Designing a minibinder against a TusD homolog

The target was the sulfurtransferase TusD homolog from Aliivibrio fischeri.

Target sequence: MSLVYGLVVNGPAYGSQASRKAFQFAEAVLAQGHSIKKVFFYQEGVLNASSLILPANDEVDITKQWQELALRHDIELETCVAAALRRGVIGEEEASQHQLKQHNLAVGFQQAGLGGLATALLKFDRVVQF

Starting binder sequence: SPEFDRRVLNRILSLVEQIRQNIGDRKKAIELILQIVAIIAKYPKIVMGSEEVPDAFADVLMEFARVYLQ

Structure prediction before any mutation:
């Protein structure tokens, strides 16, 4: 039986194991023949979507891993726009709206609101939070 | 208008509280969630201007998911 999953990632790219655990869970779910429609990054989790992360040589580049997984499996990577703006993760549209010359949302991530998350969440079979 | 913005935000908070009180009734909780979604769609800038109201909605959404979608 193939289930449709949504994942919520609350933990940052580094300093917590939440993003790594979520990524490992995503790989396992996909290997079992399920699908993941969306990974939603909320609160500190929005930091996974920064293009300005410079991991140490012995660290996994978790942002790149999410980008590659999402491309391979057609997974939507979304950041909560309010949580992201408060934490300095800014998409091109939001930078323009706020008259900023710079933006750092990594390619493949999209800003989204809680209204869209709520609507999508009601259509999933499973939602797992990290 | 600051008074209108406050009324919109307070309506969302009232609906959030109703979801908490009705979390055990799946259909009622969904109905209330969708009412909040409609308000956010109509007044996105007002909701973006608040910190506490979106966090309260997110908390109850996560509780709904823990009850029904795990």
């Amino acid at each position: 039986m193939s289930l449709v999953y949504g994942l919520v990632v609350n933990g940052p790219a580094y300093g917590s194991q939440a993003s790594r655990k979520a990524f490992q869970f995503a790989e396992a779910v996909l290997a079992q023949g399920h699908s993941i429609k969306k990974v939603f990054f909320y609160q500190e989790g929005v930091l996974n979507a920064s293009s300005l992360i410079l991991p140490a040589n012995d660290e996994v580049d978790i942002t790149k891993q999410w980008q590659e997984l999402a491309l391979r499996h057609d997974i939507e990577l979304e950041t909560c726009v309010a949580a992201a703006l408060r934490r300095g993760v800014i998409g091109e549209e939001e930078a323009s709206q706020h008259q900023l010359k710079q933006h750092n949302l990594a390619v493949g991530f999209q800003q989204a609101g809680l209204g869209g998350l709520a609507t999508a969440l009601l259509k999933f079979d499973r939602v797992v939070q990290f | 208008s600051p008074e209108f913005d406050r009324r919109v935000l307070n309506r969302i908070l009232s609906l959030v509280e109703q979801i908490r009180q009705n979390i055990g009734d799946r259909k009622k909780a969904i109905e209330l969630i969708l009412q909040i979604v409609a308000i956010i769609a109509k007044y996105p800038k007002i909701v973006m201007g608040s910190e506490e109201v979106p966090d309260a909605f997110a908390d109850v959404l996560m509780e709904f998911a823990r009850v029904y979608l795990q």

Every structure and binding outcome here came from a model, and none was measured.

The first design paired V37Y with M62D. In the starting binder, Val37 on helix 2 lay against target Gly115, while Met62 on helix 4 touched target Val8 and Gln129 and had a backbone hydrogen bond with the latter. The predicted outcome was a large loss of affinity. No reliable bound arrangement emerged, so contacts could not explain it. Crowding by the tyrosine or burial of the aspartate's charge were both plausible. The starting binder remained the incumbent.

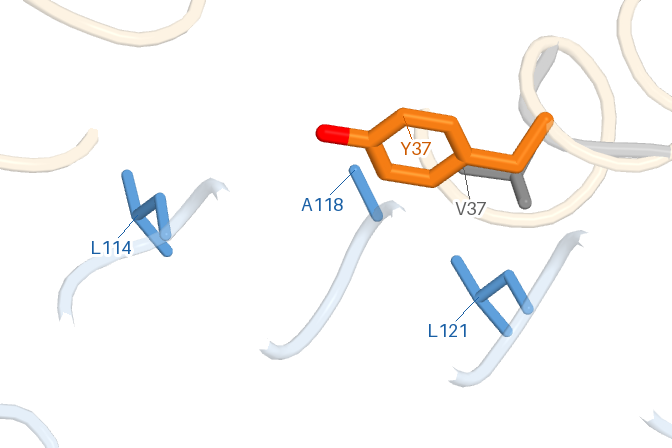
V37Y, with the old binder overlaid on the new pose, showing the old side chain in gray, the new one in orange and target Leu114, Ala118 and Leu121 in blue. In every panel, a dashed line is a polar contact in that particular model; only those that persist from model to model count as bonds in the text.

L69D changed a loop residue near the binder's C-terminus. Leu69 had rested on target Leu121 and Val127, with a hydrogen bond between its backbone and that of Val127. Next to the incumbent, the variant was predicted to bind far worse. Asp69 touched target Arg126 and Val127 and bonded to the Val127 backbone, but the pairing of the two backbones was gone. Binder positions 65 and 69 both lost target Leu121, and contacts with target Val81 and Leu114 lapsed too. A short, charged side chain probably anchored this end poorly.

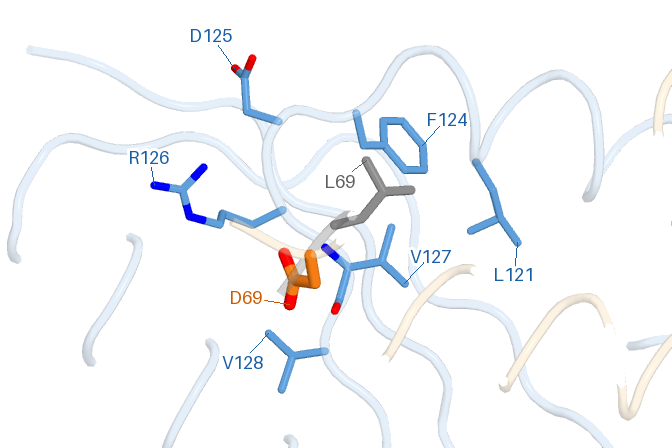
L69D beside target Leu121 and the stretch from Phe124 to Val128.

D55M replaced a helix 4 aspartate that had a hydrogen bond to target Tyr42 and a salt bridge to target Arg86. The model marked it as affinity-enhancing, and it became the incumbent. Met55 made a backbone hydrogen bond to Tyr42, while binder Glu51 took over the salt bridge and binder Asp59 also bonded to Tyr42. The benefit may have come from this regrouping of polar partners more than from methionine itself.

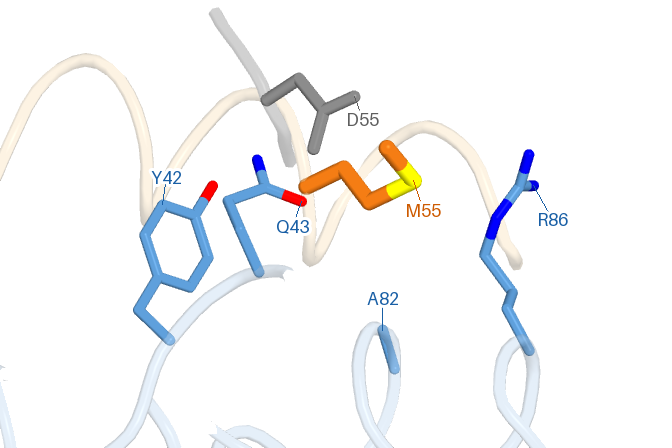
D55M with target Tyr42, Gln43, Ala82 and Arg86.

M55L, D59M and M62S came together on helix 4. Binder Met55 and Asp59 had both bonded to target Tyr42, and Met62 had touched target Val8 and bonded to Gln129. The computed binding call was no appreciable change, so the incumbent stayed. Leu55 only grazed Tyr42 and Gln43, and Met59 found no lasting partner. Ser62 gave up Val8 but added a hydrogen bond to Gln129, which may have helped offset the losses.

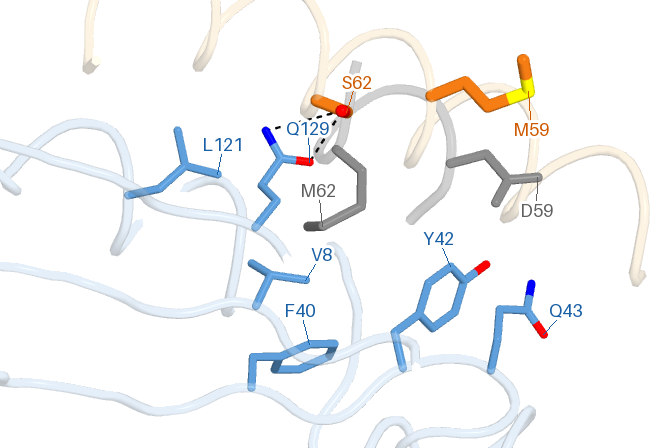
M62S and D59M near target Val8, Tyr42, Gln43 and Gln129.

R11E reversed a charge on binder helix 1, where Arg11 had no consistent contact with the target. Modelling suggested essentially unchanged binding, and the mutation was not kept. Glu11 had no partner either. Although some contacts shifted elsewhere, the position probably lay too far from the interface for its charge to matter.

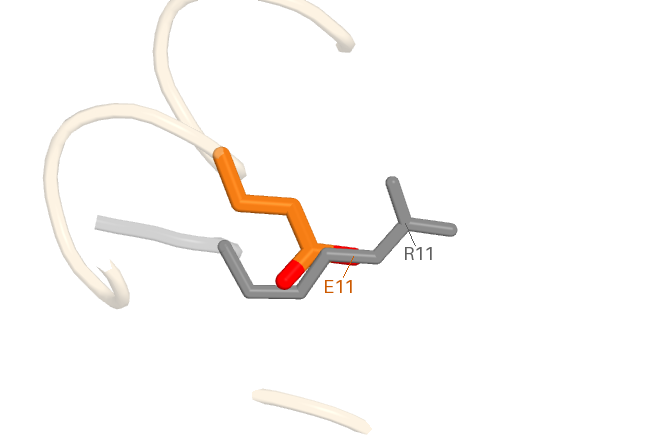
R11E, with no target residue close enough to be drawn.

The next design combined P54Y, A58W and M62T on helix 4. Binder Pro54 had brushed target Ala82 and Leu114, Ala58 had touched target Tyr42, and Met62 had engaged target Val8 and Gln129. Predicted binding worsened. Tyr54 spread over target Tyr42, Cys80, Ala82 and Leu114, and Trp58 reached Val8, Tyr42, Leu114 and Leu117. However, Thr62 lost Val8 and the bond to Gln129, and binder Met55 and Asp59 lost their bonds to Tyr42. Those losses may have outweighed the added packing, though no single mutation could be blamed.

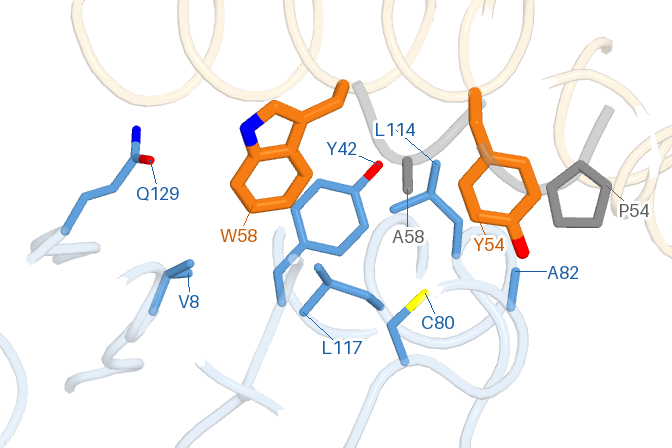
A58W and P54Y among target Val8, Tyr42, Cys80, Ala82, Leu114 and Leu117.

I40W enlarged a helix 2 residue that had only skimmed target Leu114 and Gly115. The predicted result was a loss of affinity. Trp40 settled against Leu114, but binder Leu34 parted from target Leu122, binder Val37 left Gly115, and the salt bridge to target Arg86 broke. The bulky ring seemed to lever helix 2 away, despite some new contacts along helix 4.

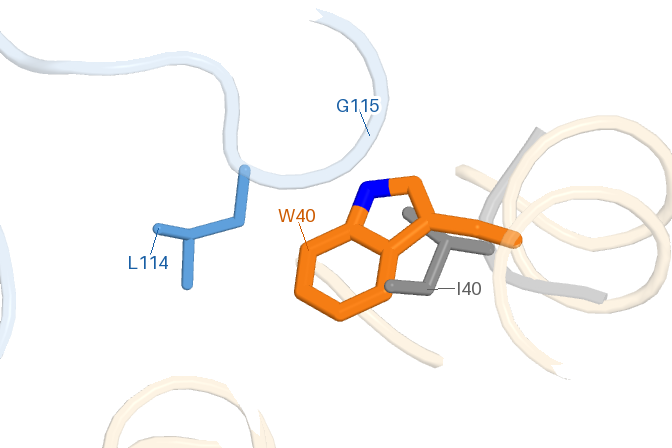
I40W next to target Leu114 and Gly115.

M62H was tried with Q70F. Binder Met62 had contacted target Val8 and Gln129, and the terminal Gln70 had lightly touched target Arg126 and Val127. Compared with the incumbent, this variant was expected to bind far worse. The model could not place it with confidence, leaving the cause open. Histidine may have fitted poorly where flexible methionine had lain, but the phenylalanine could also have contributed.

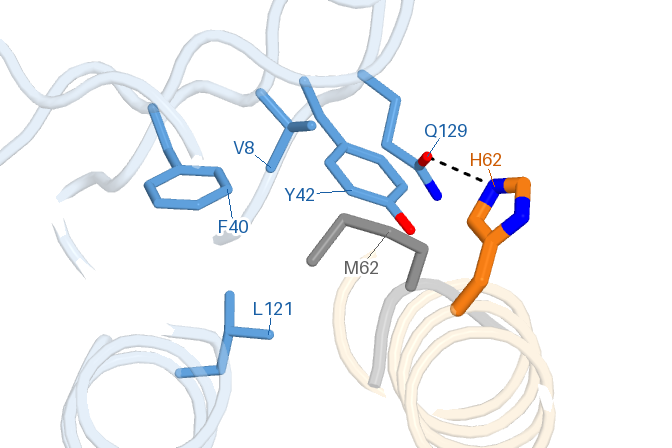
M62H near target Val8, Phe40, Tyr42, Leu121 and Gln129.

R66S shortened a helix 4 residue that had leaned on target Gln129 and hydrogen-bonded to it. The prediction classed it as roughly affinity-neutral, and it was not carried forward. Ser66 hardly reached Gln129, and the bonds from binder Met55 and Asp59 to target Tyr42 also lapsed. These polar contacts apparently contributed little here, perhaps because water could replace them.

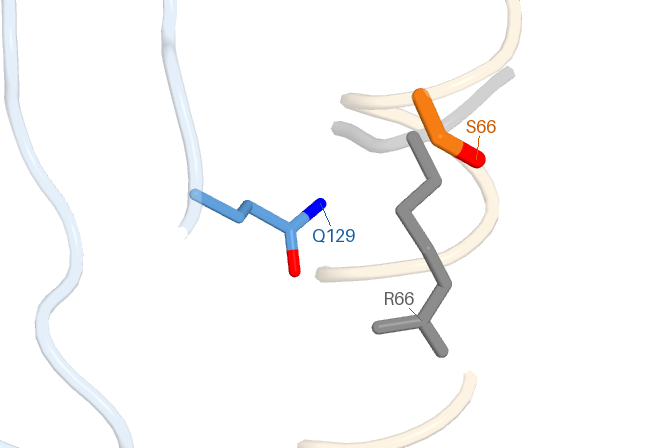
R66S opposite target Gln129.

F57V and A58F changed neighbours on helix 4. Binder Phe57 had covered target Leu114 and Ala118, while Ala58 had touched target Tyr42. The modelled binding call was a gain, and both mutations joined D55M in the incumbent. Val57 made no stable contact, but Phe58 nestled among target Val8, Tyr42, Leu114 and Leu117, and binder Gln70 gained a backbone hydrogen bond to target Arg126. Moving the ring one position round the helix probably filled a hydrophobic pocket. Tryptophan had reached the same residues in a poorer design, so ring size or the accompanying mutations presumably mattered.

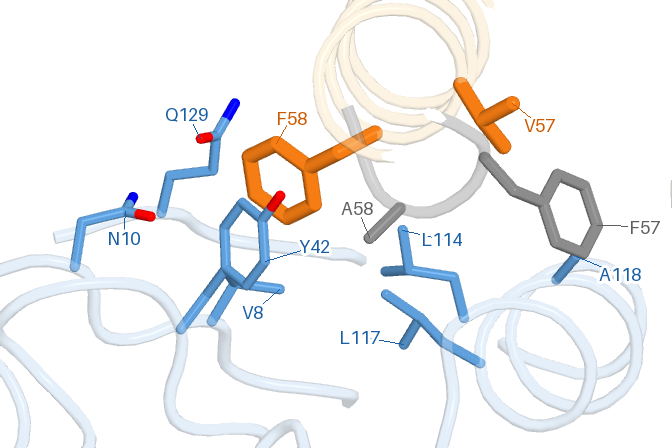
A58F and F57V with target Val8, Tyr42, Leu114, Leu117 and Ala118.

I33W was then combined with M62T. Ile33 on binder helix 2 had rested on target Leu122, and Met62 on target Val8 and Gln129. The calculation suggested much poorer binding. It gave no trustworthy complex from which to read contacts. Tryptophan may have been too large, and beta-branched threonine tends to suit helices poorly, but the effects could not be separated.

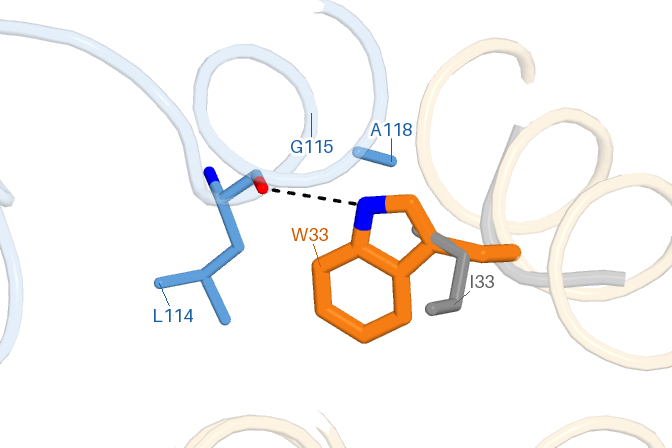
I33W, with the old binder overlaid on the new pose, near target Leu114, Gly115 and Ala118.

Another design carried M48F and L69S. Met48 on binder helix 3 had touched target Val81, while Leu69 had lain along target Leu121, Asp125, Arg126 and Val127, pairing backbones with Val127. Predicted binding worsened sharply. Phe48 moved to target Ala82 and Leu114. Ser69 bonded to the target backbone from Asp125 to Val127 but lost the packing and the backbone pairing, and binder Ile33 and Leu34 came off target Leu122. The resemblance to L69D pointed to the short side chain, although M48F may have shared responsibility.

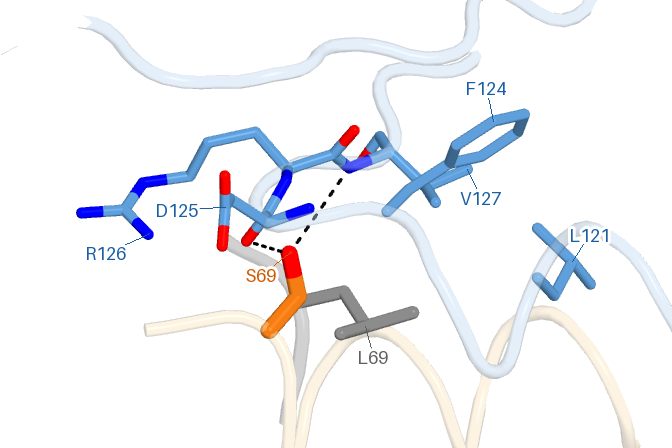
L69S beside target Leu121, Phe124, Asp125, Arg126 and Val127.

I30T, P54Q and M55D followed, the last restoring the original aspartate. Binder Ile30 on helix 2 had touched target Leu122. Pro54 had only grazed target Tyr42 and Leu114, and Met55 had done the same to Tyr42 and Gln43. The predicted outcome was a gain of affinity, making this the incumbent. Thr30 kept Leu122, Gln54 met Leu114 and made a backbone hydrogen bond to Tyr42, and Asp55 bonded to Tyr42 and Gln43. This polar network plausibly helped, though no mutation was isolated. Since removing Asp55 had helped earlier, its value seemed to depend on its neighbours.

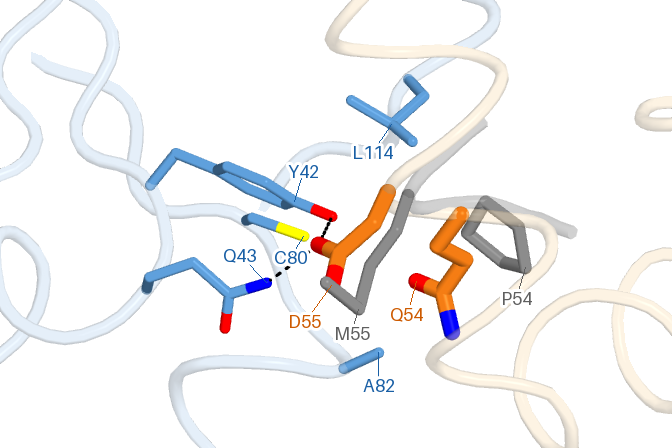
P54Q and M55D with target Tyr42, Gln43, Cys80, Ala82 and Leu114.

Q54M was paired with L69K. Binder Gln54 had engaged target Tyr42 and Leu114, and Leu69 still lay against target Leu121 and Asp125 to Val127. The variant was predicted to bind about as well as the incumbent, which stayed. Met54 reproduced the glutamine's contacts. Lys69 touched target Leu122, Arg126 and Val127, bonded to the backbones of Leu121, Leu122 and Phe124, and kept the backbone pairing with Val127. Its long hydrocarbon stem probably stood in for leucine as aspartate and serine could not.

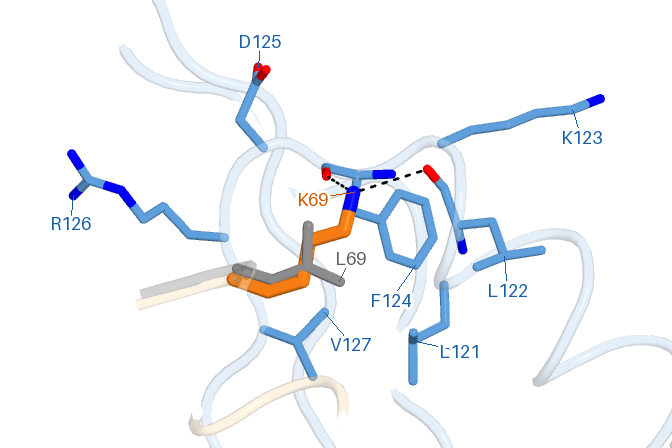
L69K along target Leu121 to Val127.

The best design overall carried I30T, P54Q, F57V and A58F, with position 55 back at aspartate. It had a confidently modelled interface and was predicted to bind far better than the start.

Final binder sequence: SPEFDRRVLNRILSLVEQIRQNIGDRKKATELILQIVAIIAKYPKIVMGSEEVQDAVFDVLMEFARVYLQ

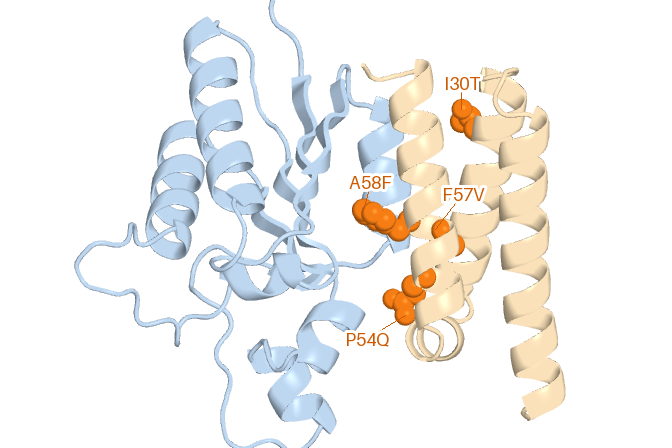
The final complex, with the target in pale blue, the binder in pale orange and side chains that differ from the start as orange spheres.

The predictions favored a hydrophobic face on binder helix 4. Phe58, alongside a smaller residue at 57, filled the space among target Val8, Tyr42, Leu114 and Leu117, while binder Leu61 and Phe64 covered target Ala118, Leu121 and Leu122. At binder position 69, they favored a long side chain, leucine or lysine, that preserved backbone pairing with target Val127. Methionine was the safest choice at 62, although serine was tolerated in one combination. Binder positions 54 and 55 accepted several side chains, and in the best design they hydrogen-bonded to target Tyr42 while Glu51 paired with target Arg86.

Designs fared worse in the predictions when they carried short polar residues at binder position 69, large aromatics at 33, 37 or 40, or aspartate, histidine or threonine at 62. Of these, only L69D and I40W were tried alone, so they were the clearest changes to avoid.